# Supplementary Note: Substitutions in a nanobody modelled against a DUF6894 domain

## The covered surface and the starting contacts

The surface covered by the binder combined a greasy β-strand region with a helix that carried acidic side chains. Arginines interrupted the greasy patch, so the site offered both hydrophobic contacts and charged partners. It belonged to a DUF6894 domain-containing protein from *Aureimonas* sp. Leaf454, and the binder was a nanobody, a single antibody domain that contacts its target mainly through three loops, CDR1, CDR2 and CDR3.

Target sequence: MPRYFFHVVSTTGTVHDPEGSELADLDAALDEAIENARDAMSRSISRGHDVSRRDAIRICDEGGLVLRVVPYTDAILSDGD

Starting nanobody: QVKLEESGGGLVQAGRSLRLSCAASEHTSSLNYMGWFRQAPGKERESVAVIFSFEGLTSYADSVKGRFTISRDNAKKTLYLQMNSLKPEDTAVYYCAAVSKSNIRKYSWGQGTQVTVSS

Predicted structure:
Amino acid sequence: MPRYFFHVVSTTGTVHDPEGSELADLDAALDEAIENARDAMSRSISRGHDVSRRDAIRICDEGGLVLRVVPYTDAILSDGD
Amino acid sequence: QVKLEESGGGLVQAGRSLRLSCAASEHTSSLNYMGWFRQAPGKERESVAVIFSFEGLTSYADSVKGRFTISRDNAKKTLYLQMNSLKPEDTAVYYCAAVSKSNIRKYSWGQGTQVTVSS
């Protein structure tokens, strides 16, 4: 299974994912990134803070190539409603 | 549905340059992602260079870093790949890809353009 890395990019810097996750494909990686972004925004709201509109998750392969970027704001809108 | 049309491929000697173009049917502001992939005979399609709408971030496969440059002209709805210092191992069909902000899971693909690098 491919290994994907989920780095969180914010205005204060990048929190690197040192381990990565083995997932079936990029769609599974997108699911995880969206879930991670939603979880982070939910925690912010629960603590009385606004969602972080400048944060994003970079999905990278083992070679460091950025495969996809999921801005936190796009995670709210990704289902289309 | 984003429609993509590649051009600029051909036969070129090693060490020379080519510039690929990809005309898109939608304005770049509606796209989350645009990129170039390639597929050599007997190999899987691989990502070569990508450009994201998020902060204009670009990223390159290690095999092309320093030689290839991705760029886009938003007014012309066109994505470019400048390929310098070409090597025989760069021989492949090159595909333009895009992902709309309205459906981030669906890739749109061009028909591909052949690049052949002779030694």
């Amino acid at each position: 299974m491919p290994r994907y890395f989920f780095h969180v990019v914010s205005t204060t810097g990048t929190v690197h994912d040192p381990e990565g996750s083995e997932l079936a494909d990029l769609d599974a990686a997108l699911d995880e990134a969206i879930e991670n972004a939603r979880d982070a925004m939910s925690r912010s709201i629960s603590r009385g803070h606004d969602v972080s509109r400048r944060d994003a998750i970079r999905i990278c392969d083992e070679g460091g190539l950025v495969l996809r970027v999921v801005p936190y704001t796009d995670a709210i809108l990704s289902d289309g409603d | 549905q984003v429609k993509l049309e590649e051009s600029g491929g051909g036969l070129v000697q090693a060490g020379r340059s080519l510039r690929l173009s990809c005309a898109a049917s939608e304005h770049t502001s509606s796209l989350n992602y645009m990129g170039w992939f390639r597929q050599a005979p007997g190999k899987e399609r691989e990502s070569v260079a990508v450009i994201f709408s998020f902060e204009g971030l670009t990223s390159y496969a290690d095999s092309v870093k320093g030689r290839f440059t991705i760029s886009r002209d938003n007014a012309k709805k066109t994505l470019y790949l400048q390929m310098n210092s070409l090597k025989p191992e760069d021989t492949a069909v090159y595909y333009c890809a895009a992902v709309s902000k309205s459906n981030i899971r669906k890739y749109s693909w061009g028909q591909g353009t052949q690049v052949t690098v002779s030694s």

Residues were numbered sequentially along each chain, not by an antibody scheme. Structures and binding changes alike were computed with a structure prediction model and its interface score; nothing was measured in the lab.

In the starting model, F52, F54 and L57 of CDR2 covered much of the target's greasy patch, from A56 and R58 to V66, L67, V69 and P71. S59, also in CDR2, rested on V66 and used its side chain to hydrogen-bond that residue's backbone. In CDR3, V99 lay against target R68, and the backbone of I104 hydrogen-bonded to the same arginine. R105 faced the acidic helix, with a salt bridge to D31, a side-chain hydrogen bond to the backbone of D27 and contact with L30. Y107 sat against L26. This design was the first incumbent, the running best against which each variant was compared.

## Position 107 in CDR3, beside L26

The variant Y107I was inferior to the incumbent by the score, and the starting design was retained. Y107 had rested against target L26; with isoleucine in its place, the model no longer settled on a reliable arrangement of the complex. Isoleucine is greasy but has neither an aromatic ring nor a hydroxyl, and losing one or both may have cost the interface.

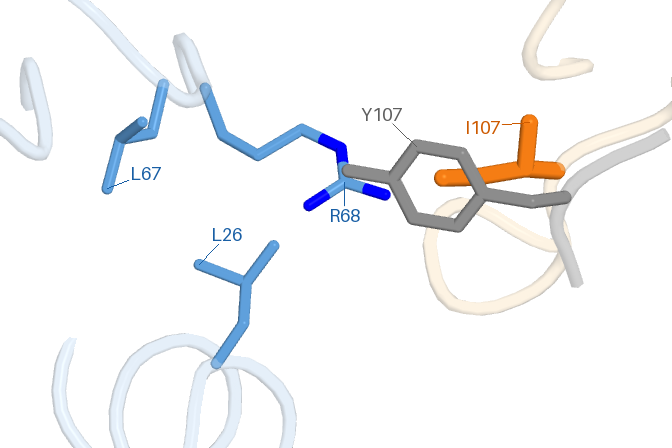
Close-up of Y107I, with the old side chain in gray, the new one in orange and target residues L26, L67 and R68 in blue. Throughout, dashed lines are the polar contacts of just the one model drawn; the text counts only contacts that most of the models share.

With Y107F, the modelled interface deteriorated, and the incumbent again stood. Phenylalanine kept the ring but made only slight contact with L26 and R68. Other contacts appeared: binder N32 hydrogen-bonded to D74 and to the backbone of V69, while F54 reached V9. These gains did not rescue the ranking. Since the substitution removed only a hydroxyl, that polar group may have mattered, although the contacts showed no target partner for it.

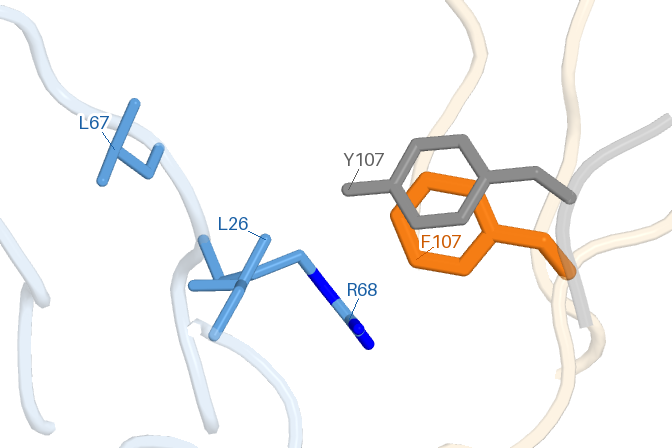
Close-up of Y107F, with target residues L26, L67 and R68.

## Position 32 in CDR1, between R68 and D74

The variant N32D ranked better than the incumbent and replaced it. N32 had made only light contact with target R68, V69 and D74. D32 formed a salt bridge with R68, though it also placed a negative charge close to the negative D74. The likely reason for the gain was that attraction to the arginine outweighed this repulsion. D32 was carried forward.

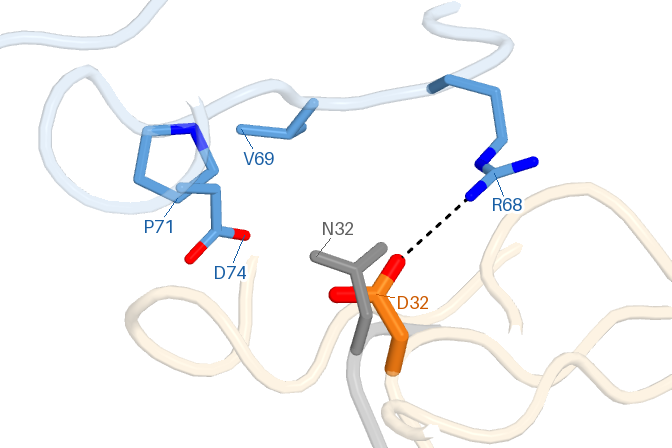
Close-up of N32D, with target residues R68, V69, P71 and D74.

## CDR2 across the greasy patch

The combined substitutions F52I, F54T and Y107R were expected to reduce affinity severely, and the incumbent was unchanged. F52 had covered V66, L67, R68 and V69, F54 had covered A56, V69 and P71, and Y107 had touched L26. None of the three replacements had a dependable position in the model. Together they removed three aromatic rings, which plausibly weakened the greasy contact, but the variant could not show how much each change contributed.

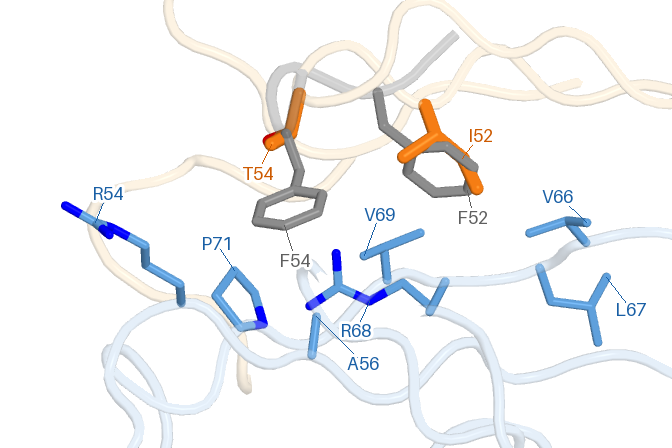
Close-up of F52I and F54T, with target residues R54, A56, V66, L67, R68, V69 and P71.

L57E, made alone, was inferior by the score, so L57 stayed in the incumbent. Leucine had lain against target R58 and V66; glutamate instead formed a salt bridge with R58. In this background, the new charge pairing may not have repaid the loss of greasy contact with V66.

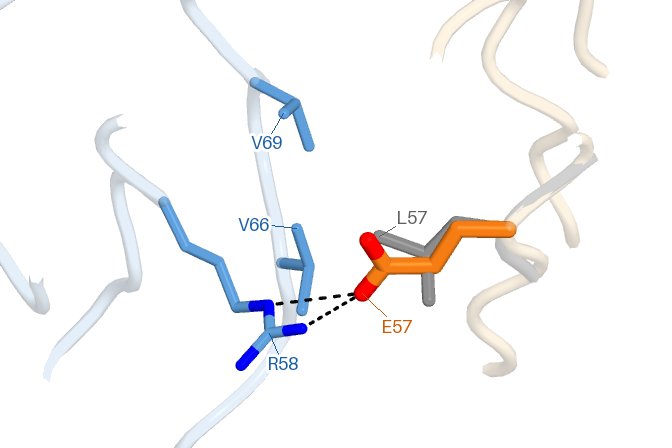
Close-up of L57E, with target residues R58, V66 and V69.

## All three loops together

The variant D32S, V50A and Y107S ranked far worse than the incumbent and was not carried forward. D32 had been paired with R68, V50 of CDR2 had made slight contact with V66, and Y107 had rested on L26. The model could not place the altered complex with confidence. All three new side chains were small, and one substitution also removed the negative charge facing R68. Those losses offered a plausible explanation for the combined result, not for any single change.

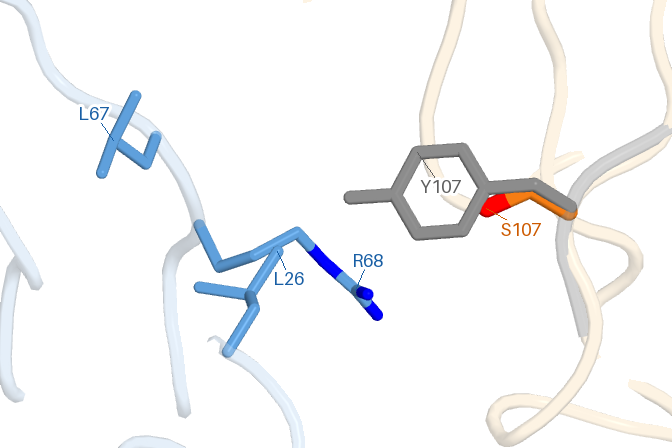
Close-up of Y107S laid onto the earlier design's pose, with target residues L26, L67 and R68.

Substituting Y33M, L57E and K101R together improved the modelled interface, and this variant became the incumbent. In CDR1, M33 kept the contact with target R68 that Y33 had made. In CDR2, E57 exchanged leucine's contact with R58 and V66 for a salt bridge with R58. In CDR3, K101 had made no steady contact with the target, whereas R101 formed a salt bridge with D74. The added charge pairs may have contributed, but the gain belonged to the group: L57E alone had ranked worse in the preceding background, and neither Y33M nor K101R had been isolated.

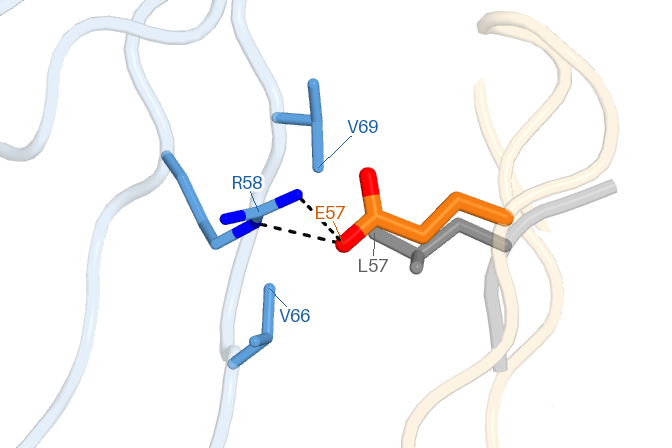
Close-up of L57E, with target residues R58, V66 and V69.

## CDR1 and CDR2 around V66 and R58

The variant M33Y, F52W and S59F was far inferior by the score, leaving the incumbent in place. It restored the starting tyrosine at position 33, enlarged the aromatic side chain at 52 and replaced a small polar residue at 59 with a bulky greasy one. Before the change, M33 had touched R68, F52 had spanned V66 to V69, and S59 had both contacted V66 and hydrogen-bonded to its backbone. No trustworthy placement emerged afterwards. Extra bulk at 52 and 59 may have fitted poorly, but the three effects could not be separated.

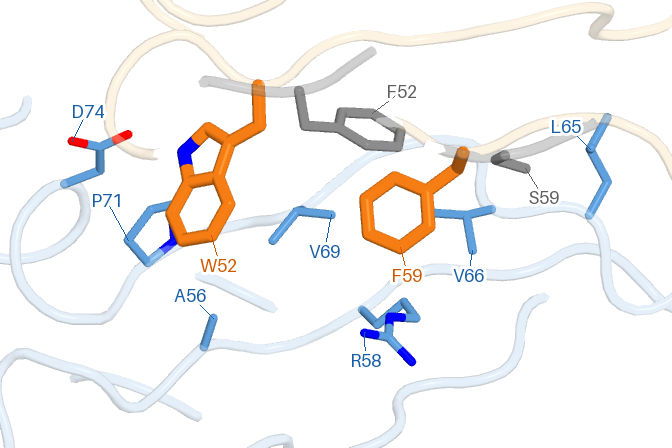
Close-up of F52W and S59F, with target residues A56, R58, L65, V66, V69, P71 and D74.

E57L left the predicted ranking essentially unchanged, and the incumbent kept E57. Leucine gave up the salt bridge with R58 but regained contact with R58 and V66. Elsewhere, binder R105 gained a salt bridge with D27, while R101 lost its salt bridge with D74. Greasy contact and charge pairing may have been roughly interchangeable at position 57 in this background, although the shifts elsewhere clouded the comparison.

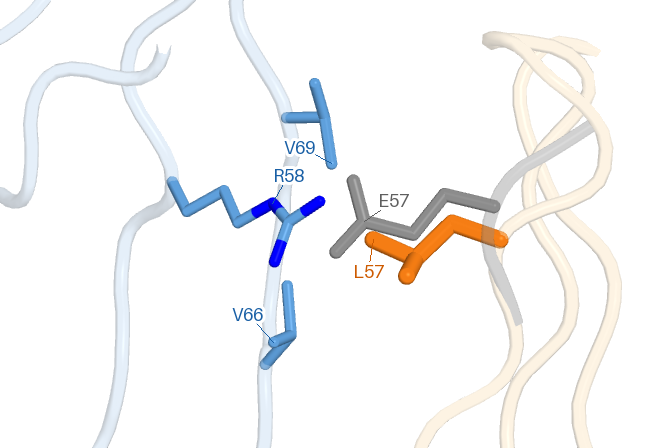
Close-up of E57L, with target residues R58, V66 and V69.

## Position 104 in CDR3, beside R68

For I104T, the modelled interface deteriorated, so isoleucine was retained. The backbone of residue 104 hydrogen-bonded to target R68 both before and after the substitution, and R105 even gained a salt bridge with D27. The listed contacts therefore did not explain the loss. Threonine is smaller and more polar than isoleucine, so reduced greasy bulk was one possible cause.

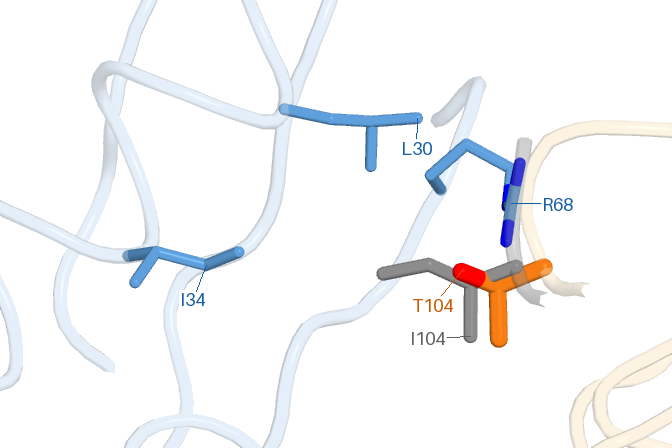
Close-up of I104T, with target residues L30, I34 and R68.

## CDR2 against V66, L67, R68 and V69

The single substitution F52I was expected to reduce affinity strongly, and F52 remained in the incumbent. Phenylalanine had covered V66, L67, R68 and V69, a broad set of contacts for one side chain. With isoleucine, the modelled complex lost its well-defined arrangement. Both residues are greasy, so the missing aromatic ring was a reasonable suspect. Here the substitution was isolated: F52I alone was enough for a large predicted loss in this background.

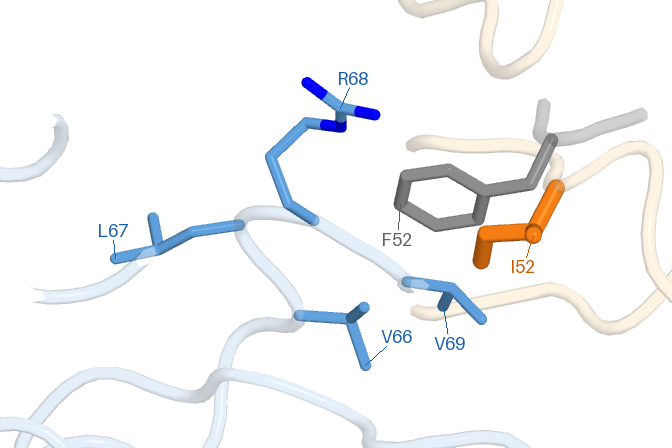
Close-up of F52I, with target residues V66, L67, R68 and V69.

When E55D, E57K and Y107Q were combined, the variant ranked far worse and the incumbent was kept. E55 had made no steady contact with the target, E57 had been paired with R58, and Y107 had rested on L26. The model offered no convincing position for any of the replacements. Lysine at 57 would have set a positive charge against the positive R58, a plausible source of harm, but the loss could not be assigned to it alone.

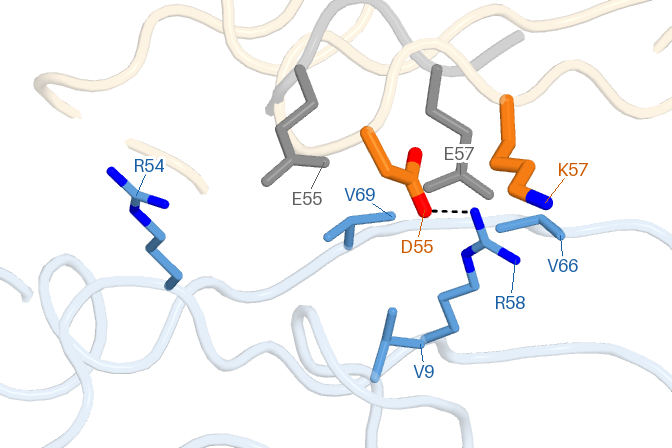
Close-up of E57K and E55D, with target residues V9, R54, R58, V66 and V69.

## CDR3 along the acidic helix

The variant I104Q, R105Y and Y107Q was far inferior by the score and was set aside. I104 had supplied the backbone hydrogen bond to R68. R105 had combined a salt bridge with D31, a side-chain hydrogen bond to the backbone of D27 and contact with L30, while Y107 had touched L26. After the substitutions, the placement of the complex was too uncertain to interpret. Loss of the positive charge facing the acidic helix may have contributed, but all three changes were confounded.

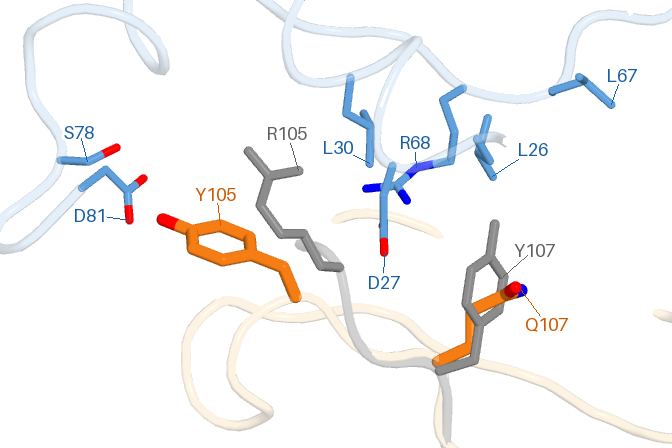
Close-up of R105Y and Y107Q laid onto the earlier design's pose, with target residues L26, D27, L30, L67, R68, S78 and D81.

Y107S, now tested alone, caused a large deterioration in the modelled interface, and the incumbent did not change. The tyrosine's contact with L26 gave way to an arrangement the model could not define reliably. Serine retains a hydroxyl but lacks the large ring, so a hydroxyl by itself was apparently not enough.

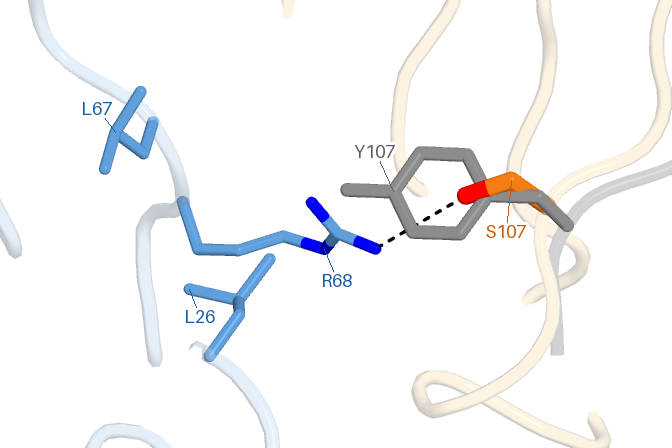
Close-up of Y107S, with target residues L26, L67 and R68.

Y107F, revisited in the newer background, ranked far worse than the incumbent, which kept its tyrosine. This time phenylalanine preserved the contact with L26, so that contact could not explain the loss. The missing hydroxyl was again the plain chemical difference, but its role remained unresolved because no target partner was evident.

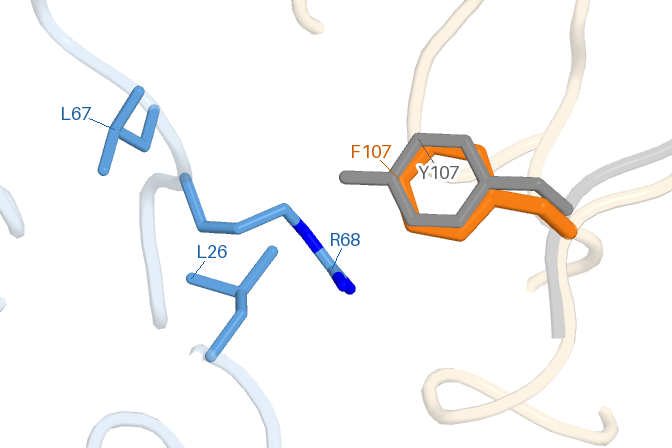
Close-up of Y107F, with target residues L26, L67 and R68.

## Position 50 in CDR2

The variant V50L was superior to the incumbent by the score and took its place. V50 had made no steady contact with the target, whereas L50 rested against L67. Leucine is the larger greasy side chain, and the added hydrophobic contact probably favored the modelled complex. L50 was carried forward.

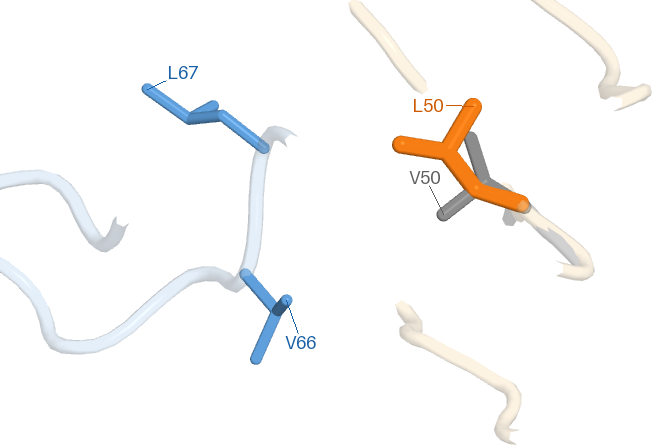
Close-up of V50L, with target residues V66 and L67.

## Position 105 in CDR3, facing D31

R105V was expected to reduce affinity greatly, and arginine was retained. In the incumbent, R105 had formed a salt bridge with D31. Valine instead touched the neighboring L30, and binder I104 gained contact with S78. These greasy and peripheral contacts did not offset the loss, which probably reflected the missing positive charge opposite an acidic residue.

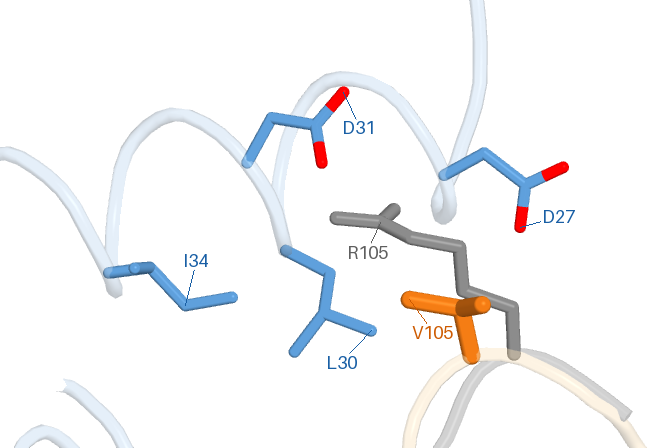
Close-up of R105V, with target residues D27, L30, D31 and I34.

## The final complex

The overall best design was the incumbent carrying N32D, Y33M, V50L, L57E and K101R. It ranked far better than the starting design, and its interface was predicted with confidence.

Final nanobody: QVKLEESGGGLVQAGRSLRLSCAASEHTSSLDMMGWFRQAPGKERESVALIFSFEGETSYADSVKGRFTISRDNAKKTLYLQMNSLKPEDTAVYYCAAVSRSNIRKYSWGQGTQVTVSS

Its CDR2 combined L50 on L67, F52 across V66 to V69, and F54 over R54, D55, A56, V69 and P71. S59 kept its contact and hydrogen bond with V66. Four salt bridges linked D32 to R68, E57 to R58, R101 to D74 and R105 to D31. V99 and the backbone of I104 also engaged R68.

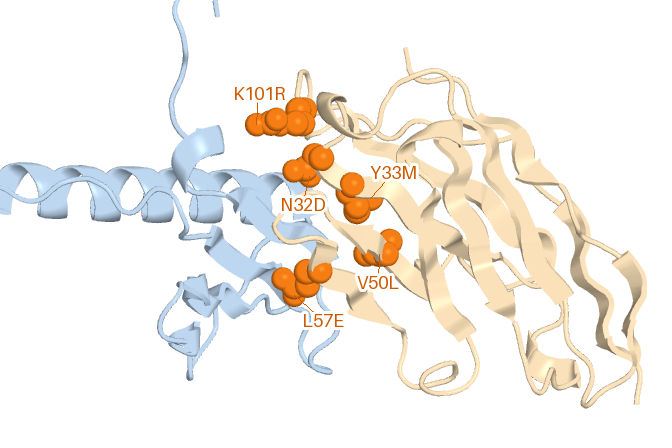
The whole final complex, with the target in pale blue, the binder in pale orange and the side chains that differ from the start shown as orange spheres.

## What this target wants from a binder

The predictions favored a greasy CDR2 surface framed by charges that matched the target's own. Position 52 needed phenylalanine: isoleucine alone was strongly unfavorable, while tryptophan was tried only alongside other changes. Leucine at 50 was preferred to valine for its contact with L67. F54 covered a broad area and was worth keeping, although its only replacement, threonine, came in a group. The same caution applied to S59, whose small polar side chain suited V66 in the model.

Around this patch, the predictions favored an acid at 32 facing R68 and arginine at 105 facing D31. Replacing R105 with valine was heavily penalized. Arginine at 101 could pair with D74, but its separate value was unproven. Position 57 accepted glutamate or leucine about equally in the later background, though glutamate had ranked worse in the earlier one; lysine beside R58 was a doubtful choice.

Y107 was best left intact. Isoleucine, phenylalanine and serine each ranked worse alone, and arginine and glutamine appeared only in unfavorable groups. Its contact with L26 did not fully explain this preference, nor was it among the steady contacts of the final model. I104 was also better retained than changed to threonine. The choice between tyrosine and methionine at 33 remained open. Above all, the predictions advised against trading the aromatic residue at 52 for a merely greasy one, or removing the positive charge at 105.